User: What surface does this minibinder cover on HsaB, the reductase subunit of a flavin-dependent monooxygenase from Actinomycetes?

Target sequence: MEPVVQVDEISEATFKSVLSRFCSGVTVITALSGDQPIGFSCQSFSSLSLDPPRVCFFPARTSTSWPRIREVGRFCVNILAHDQADVCRALARSGTDKFAGVDWELSGNGSPRLSGALASIDCELDREVDGGDHTIVIARVTALAEHSEQAPLLFYRSSFERLHGH

Starting binder sequence: SRYEGLTPEEILAKARERLERIIRIFFQHVAILEEQSVEKGQSEEELREMIARLTKYYRKRMRHVIEEARAAL

Predicted structure:
Amino acid sequence: MEPVVQVDEISEATFKSVLSRFCSGVTVITALSGDQPIGFSCQSFSSLSLDPPRVCFFPARTSTSWPRIREVGRFCVNILAHDQADVCRALARSGTDKFAGVDWELSGNGSPRLSGALASIDCELDREVDGGDHTIVIARVTALAEHSEQAPLLFYRSSFERLHGH
Amino acid sequence: SRYEGLTPEEILAKARERLERIIRIFFQHVAILEEQSVEKGQSEEELREMIARLTKYYRKRMRHVIEEARAAL
Repeated sequence: MEPVVQVDEISEATFKSVLSRFCSGVTVITALSGDQPIGFSCQSFSSLSLDPPRVCFFPARTSTSWPRIREVGRFCVNILAHDQADVCRALARSGTDKFAGVDWELSGNGSPRLSGALASIDCELDREVDGGDHTIVIARVTALAEHSEQAPLLFYRSSFERLHGH
Repeated sequence: SRYEGLTPEEILAKARERLERIIRIFFQHVAILEEQSVEKGQSEEELREMIARLTKYYRKRMRHVIEEARAAL
């Protein structure tokens, strides 16, 4: 039996270990800042509302990419396919030119849409709410599309996974 | 690798398709910058400088495609 850990005893490692039991898909958030593509990998994505259509995600306050995307105000959420772990790694890195080996096209709102993604969601920033060491980004959906029937890239217990039989 | 298991002919065909896509996107991106320039009242010089930076970036993307294909051949 695993011990219950009370709030005054929660380490960063324990928090992450417990939360990693919740399997998720993986997204990459992308935008064009004038003449430059920018983006970052994000697993903290969720649908939020059907009417009006909204999604959300939770960038860390230490993110260097999110402030640049916030300034643009328009972006694309790219839902990754099972064979896109390398794309996720590329966009999770710090530094410049994260898109060098990544294929993309322009979506309808002018954001990079990553080739091979299962689906894409064109967004406009609605608002950002304090969440502690992360913020809550709420975005209006302006367009969305499915692109592939492939299996998703999954993230579980700090590892990339795939659906059984895929 | 995107080229794993492909013949040289298939690698070259895929690389050509990728280059054609990059060129198409470049012109779409130029059109976006031109439209934004009008809306924002940017000078012709400012727009020209942005397009020059964009050209340099897209040439880098094309070079990467060529190098990746060459390494796979």

Expert: It covers neighbouring stretches of strand and loop. One runs from target Leu32 to Pro37, with Gly34 and Asp35 in a loop. The other includes loop residues Ala100, Gly101 and Asp103, then strand residues Trp104, Glu105 and Leu106. The binder lays two helices across this partly acidic, partly hydrophobic surface. All structures and effects here come from comparing computed models, and none is measured.

User: Binder Gln28, in the first helix, only grazes target Leu106. What is the verdict on Gln28Asp?

Expert: It is predicted to be detrimental. The mutant has no reliable docking position, so its contacts cannot be read. A negative charge may be unwelcome beside a leucine on an already acidic surface. The starting sequence remains the working design.

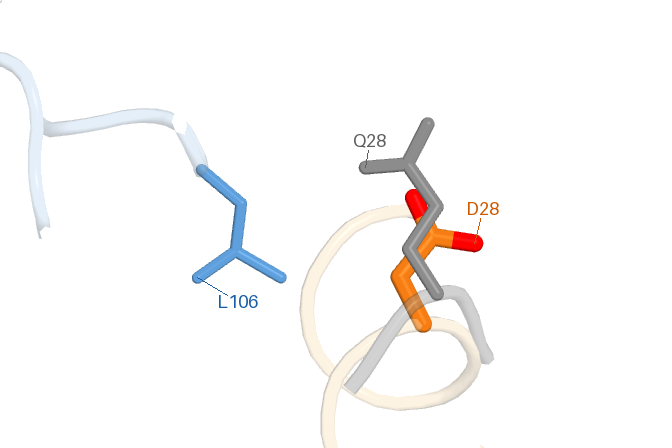
Gln28Asp near target Leu106, with the old side chain in gray, the new one in orange and target residues in blue. Throughout, dashed lines are the polar contacts of just the one model drawn; the text goes by what most predictions agree on, which may be fewer bonds.

User: Binder Arg2, in a loop, hydrogen-bonds to the backbone of target Gly101 and forms a salt bridge with Asp103. Does Arg2Glu strengthen or weaken the complex?

Expert: It weakens the modelled complex, leaving the binder's placement uncertain. Glutamate cannot donate that hydrogen bond and would probably repel Asp103. The change is dropped.

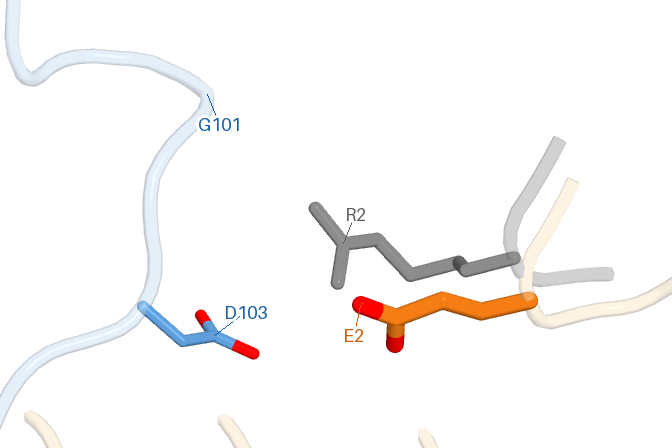
Arg2Glu with target Gly101 and Asp103.

User: Arg2Leu/Met50Arg changes the same arginine, plus a methionine in the binder's second helix that brushes target Gly34 and Asp35. Does recognition improve?

Expert: No, predicted recognition worsens, and no dependable arrangement emerges. Both mutants at position 2 give up arginine's polar contacts, which could be their shared problem, though Met50Arg may also contribute here. Neither change is kept.

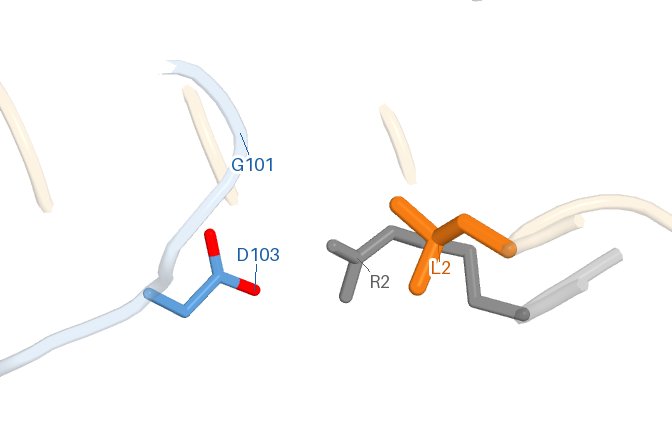
Arg2Leu with target Gly101 and Asp103.

User: Binder Arg21, in the first helix, lies against target Glu105 and pairs with its charge. What is the verdict on Arg21Lys?

Expert: Neutral, by prediction. Lysine hardly reaches Glu105. Elsewhere, binder Leu33 gains contact with target Asp35, while Arg2 loses its hydrogen bond to Gly101. The salt bridge at position 21 seems dispensable, but with no gain, the working design keeps arginine.

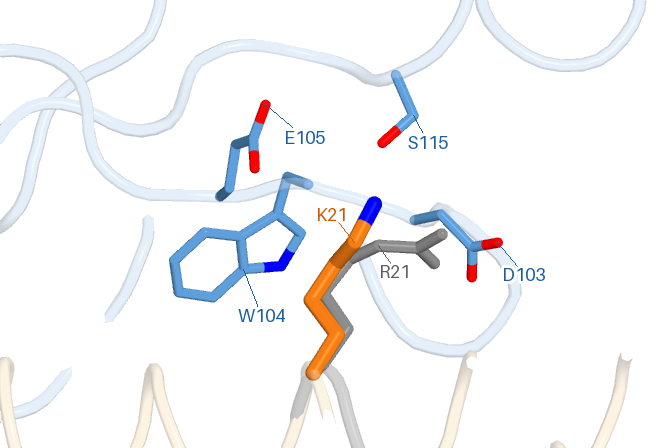
Arg21Lys with target Asp103, Trp104, Glu105 and Ser115.

User: One turn along, binder Arg24 just skims target Glu105. Does Arg24Lys strengthen or weaken the complex?

Expert: It does neither in the model. Lysine finds no lasting partner, and binder Leu33 again meets target Asp35. Keeping the charge at such a marginal contact probably disturbs little. Arg24 stays.

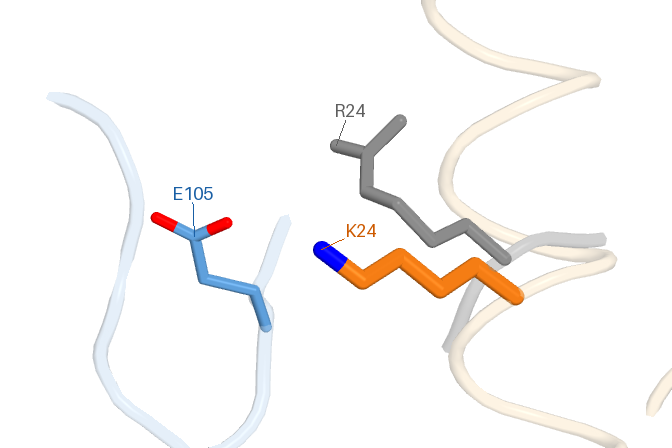
Arg24Lys near target Glu105.

User: Arg24Gly/Leu54Phe alters that position along with binder Leu54, which rests against target Asp35 from the second helix. Does it improve recognition?

Expert: No, recognition is predicted to decline, and the binder cannot be placed with confidence. Glycine may destabilize the first helix, or phenylalanine may crowd the Asp35 loop; the two effects cannot be separated. Both changes are discarded.

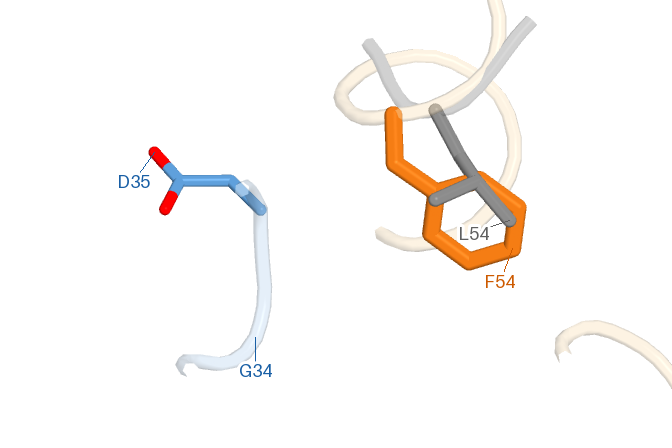
Leu54Phe with target Gly34 and Asp35.

User: Binder Ile32, in the first helix, makes glancing contact with target Leu106 and Gly110. What is the verdict on Ile32Thr?

Expert: Detrimental in the prediction, with no well-defined binding position. Such light contacts hardly explain that. Isoleucine may shelter the edge of the interface or support the binder's own fold better than a smaller, polar threonine. It is retained.

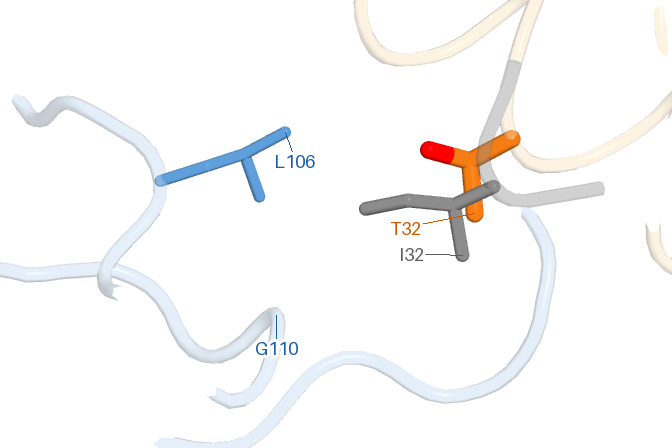
Ile32Thr with target Leu106 and Gly110.

User: Binder Met50 brushes target Gly34 and Asp35, while His64, further along the second helix, lies over Ala100 and Gly101. Does Met50Val/His64Tyr strengthen or weaken the complex?

Expert: It strengthens the predicted complex. Val50 settles against Asp35, and Tyr64 covers Ala100 and Gly101. A compact valine may fit its loop more neatly, and a broad ring may suit the exposed backbone around alanine and glycine. Neither change can be credited alone, and both enter the working design.

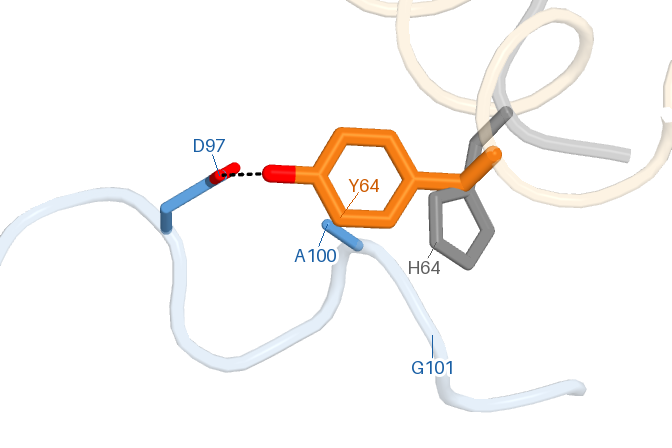
His64Tyr with target Asp97, Ala100 and Gly101.

User: Binder Ile25, in the first helix, sits against target Trp104, Glu105 and Leu106. Does Ile25Asp improve recognition?

Expert: No; predicted recognition is about the same. Aspartate loses Trp104 but still contacts Glu105 and Leu106, and it hydrogen-bonds to the Leu106 backbone. Binder Gln28 also closes against Leu106. The new bond plausibly offsets the lost hydrophobic contact. The working design is unchanged.

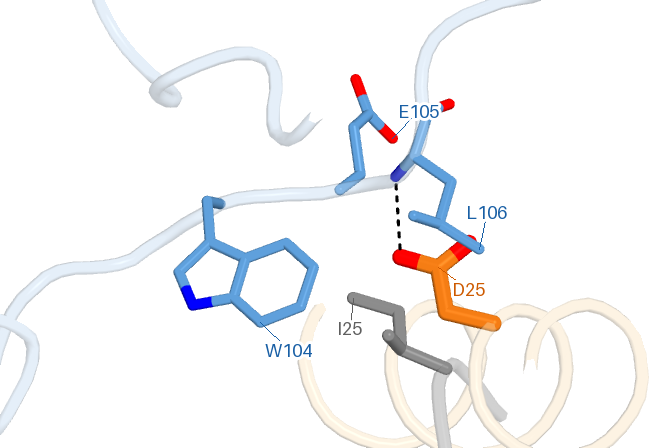
Ile25Asp with target Trp104, Glu105 and Leu106.

User: Returning to binder Leu54, which leans on target Asp35, what is the verdict on Leu54Ala?

Expert: It is predicted to be beneficial. Alanine still touches Asp35, and other binder residues engage further: Arg24 forms a salt bridge with Glu105, Arg53 lies against Asp35, and Tyr57 reaches Gln36. Less bulk probably lets the helices seat more closely, which would also fit the result for the phenylalanine-containing mutant. Ala54 is carried forward.

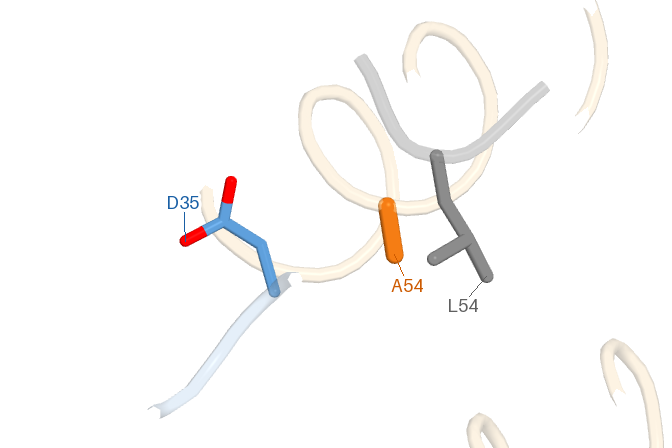
Leu54Ala with target Asp35.

User: In the second helix, binder Arg53 has both close contact and a salt bridge with target Asp35, and Tyr58 touches Trp104. Does Arg53Glu/Tyr58His strengthen or weaken the complex?

Expert: The computed complex is weaker. Glu53 puts a negative charge next to Asp35, while His58 maintains contact with Trp104. Binder Ile32 gains contact with Leu106 and Arg61 bonds to the Trp104 backbone, but Arg24 loses its salt bridge. Repulsion is the likeliest cause, although the histidine is not tested alone. Both changes are dropped.

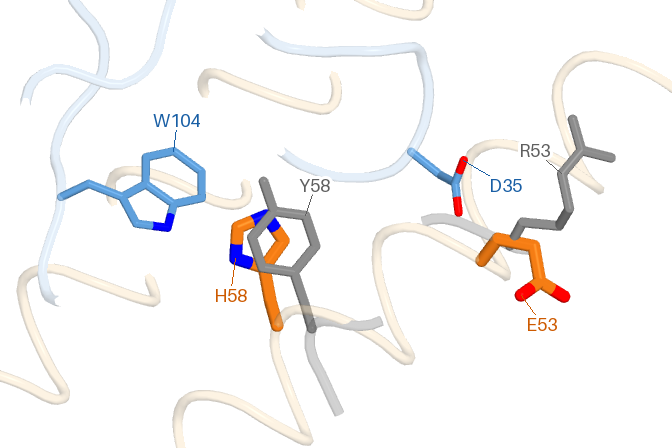
Arg53Glu/Tyr58His with target Asp35 and Trp104.

User: Binder Ile32 now grazes target Leu32, Leu106 and Gly110, and binder Tyr64 covers Ala100 and Gly101. Does Ile32Ala/Tyr64Lys improve recognition?

Expert: No, predicted recognition becomes far worse. Ala32 has no persistent contact. Lys64 forms a salt bridge with target Asp97 and still touches Ala100, but leaves Gly101. The new charge pair apparently cannot make up for losing the ring, the isoleucine or both, so those residues stay.

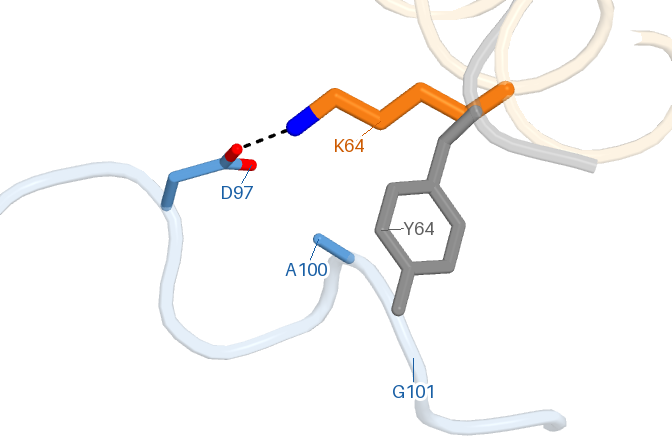
Tyr64Lys with target Asp97, Ala100 and Gly101.

User: Gln28Val/Tyr64Phe changes the binder's light contact with target Leu106 and its ring over Ala100 and Gly101. What is the verdict?

Expert: Detrimental, according to the model. Val28 sits against Leu106 and Phe64 covers the same residues as tyrosine, while binder Arg24 loses its bridge to Glu105. The local contacts do not explain the decline. Valine's poor helix-forming tendency or the missing hydroxyl could matter. Neither change is adopted.

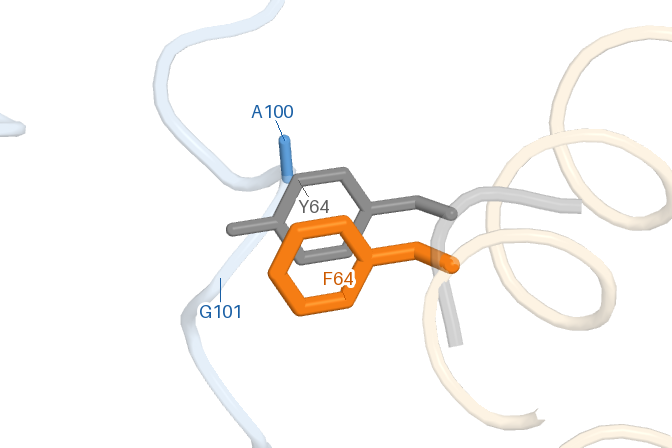
Tyr64Phe with target Ala100 and Gly101.

User: Binder Lys60, in the second helix, only just reaches target Asp97. Does Lys60Asn strengthen or weaken the complex?

Expert: Neither, as predicted. Asparagine makes no consistent target contact, which suggests that this peripheral charge contributes little. The working design keeps lysine.

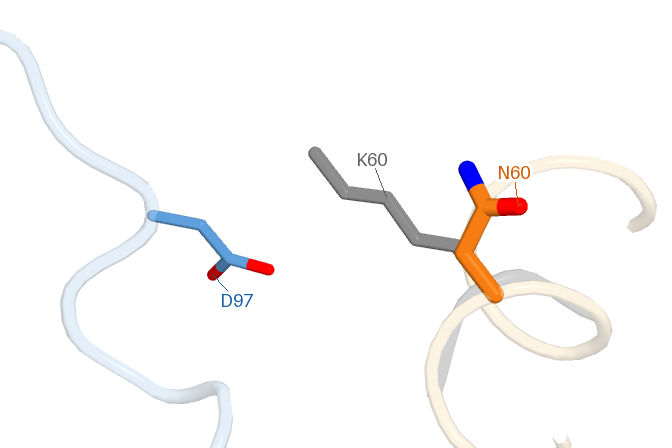
Lys60Asn near target Asp97.

User: Binder His29, in the first helix, nestles against target Leu32 and Asp35 and hydrogen-bonds to the Gly34 backbone. Binder Ala54 also touches Asp35. Does His29Glu/Ala54Asn improve recognition?

Expert: No, recognition is predicted to be much worse, with no trustworthy docking. Glutamate would sacrifice histidine's hydrogen bond and bring negative charge toward Asp35, while asparagine adds bulk where alanine is favored. Either could be responsible, and neither is kept.

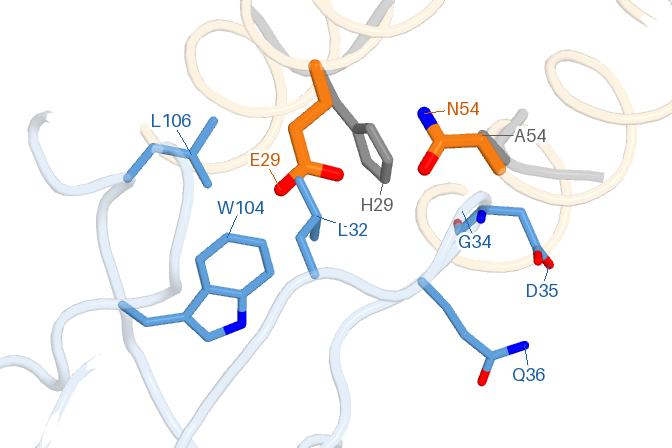
His29Glu/Ala54Asn laid onto the earlier design's pose, with target Leu32, Gly34, Asp35, Gln36, Trp104 and Leu106.

User: His29Asn/Tyr57Glu changes that histidine together with binder Tyr57, which lies against target Gln36 and Pro37 from the second helix. What is the verdict?

Expert: Strongly detrimental in the prediction, and the binder's position is unresolved. Asparagine may not reproduce histidine's fit, and glutamate is a poor substitute for a ring against proline. Both mutants lacking His29 fall sharply, which suggests it matters, but each carries another change. The working design stands.

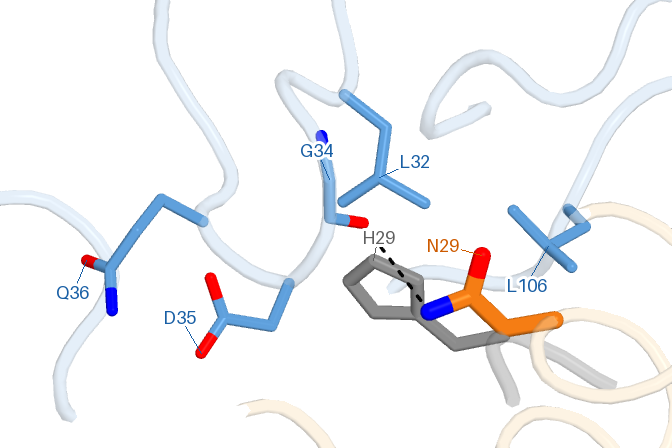
His29Asn with target Leu32, Gly34, Asp35, Gln36 and Leu106.

User: In the working design, binder Ile25 contacts target Trp104 and Leu106. Does Ile25Thr strengthen or weaken the complex?

Expert: It strengthens the modelled complex. Threonine touches Trp104, Glu105 and Leu106. Binder Arg61 gains a hydrogen bond to the Trp104 backbone, while Arg21 loses its salt bridge to Glu105. A smaller, partly polar side chain may suit this strand's exposed backbone while preserving the tryptophan contact that aspartate gives up. Thr25 joins the working design.

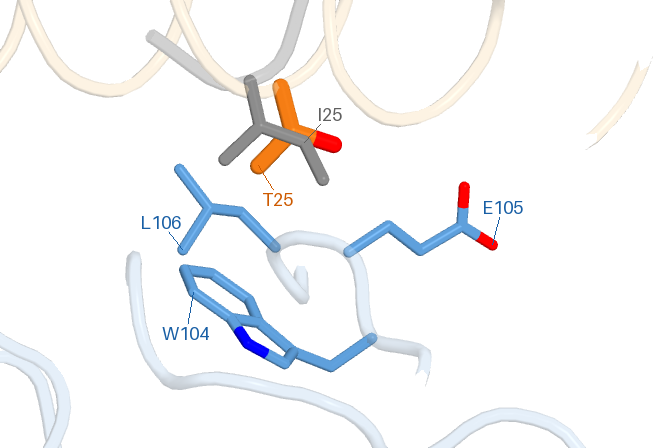
Ile25Thr with target Trp104, Glu105 and Leu106.

User: Binder Arg61, in the second helix, now lies along target Trp104 and bonds to its backbone. Does Arg61Phe improve recognition?

Expert: No, computed recognition worsens. Phenylalanine still meets Trp104, and binder Tyr57 joins it there, but the backbone bond disappears. Binder Arg24 and Thr25 also lose their interactions with Glu105. Arginine probably fits because it offers both a long contact surface and a hydrogen-bond donor, and it stays.

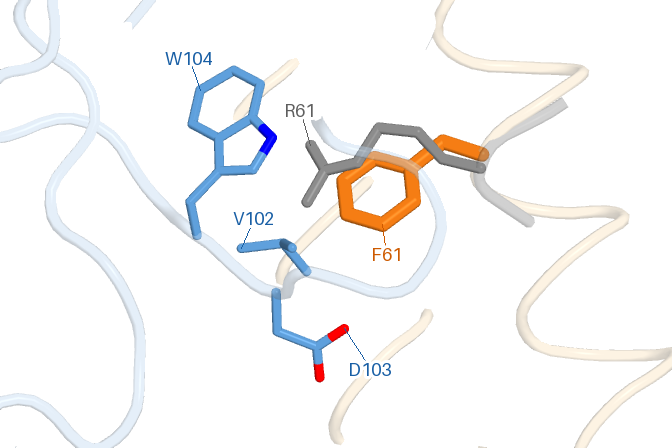
Arg61Phe with target Val102, Asp103 and Trp104.

User: Binder Arg18, in the first helix, forms a salt bridge with target Asp103, and binder Tyr57 rests on Gln36 and Pro37. What is the verdict on Arg18Tyr/Tyr57Met?

Expert: It is predicted to be neutral. Tyr18 and binder Arg21 lie against Asp103, and Met57 contacts Pro37 and Trp104. Binder Arg2 loses its salt bridge to Asp103, and Ala54 loses touch with Asp35. New packing may balance the lost interactions. The changes are not carried forward.

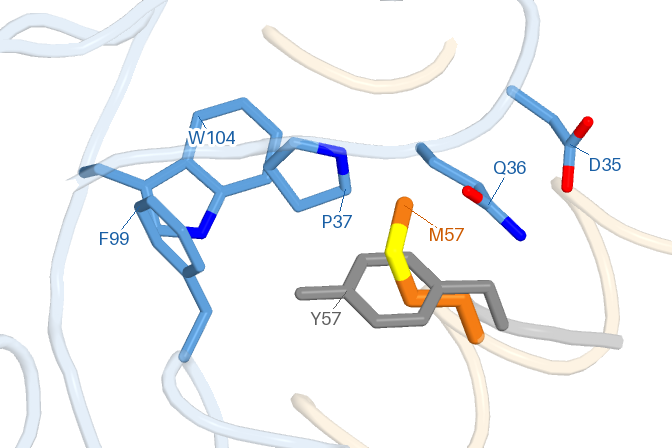
Tyr57Met with target Asp35, Gln36, Pro37, Phe99 and Trp104.

User: Which design comes out best overall?

Expert: The one carrying Ile25Thr/Met50Val/Leu54Ala/His64Tyr. Its predicted interface is confident and far better than the starting one, though real binding is unknown.

Final binder sequence: SRYEGLTPEEILAKARERLERIIRTFFQHVAILEEQSVEKGQSEEELREVIARATKYYRKRMRYVIEEARAAL

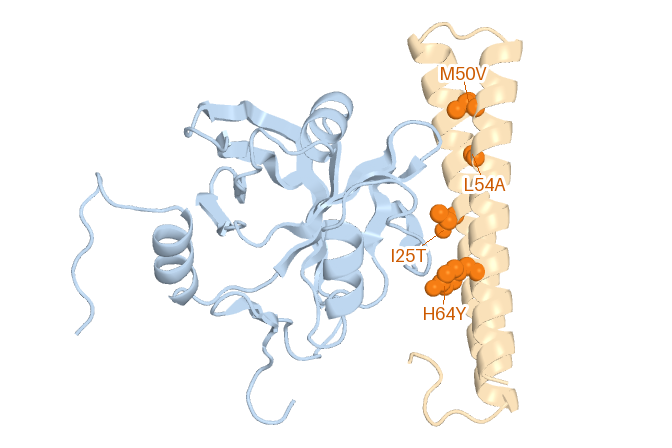
The whole final complex, with the target in pale blue, the binder in pale orange and side chains that differ from the start as orange spheres.

User: What does this target want from a binder?

Expert: Around the target's Asp35 loop, the predictions favor small side chains, Ala54 and perhaps Val50, with Arg53 supplying the opposite charge and His29 bonding to the Gly34 backbone. Along the Trp104 strand, they favor a modest threonine at binder position 25 and an arginine at 61 that both packs and hydrogen-bonds. Arg2 suits target Gly101 and Asp103, Tyr64 suits Ala100 and Gly101, and tyrosine or possibly methionine at 57 covers Pro37. Support for positions 29, 50, 53, 57 and 64 comes only from paired changes.

The predictions also favor retaining binder Gln28 and Ile32 despite their light contacts, while the salt bridges from positions 18, 21 and 60 look more negotiable. They argue against acidic residues at 2, 28, 29, 53 and 57, extra bulk at 54, and giving up the backbone hydrogen bonds made by Arg2, His29 and Arg61.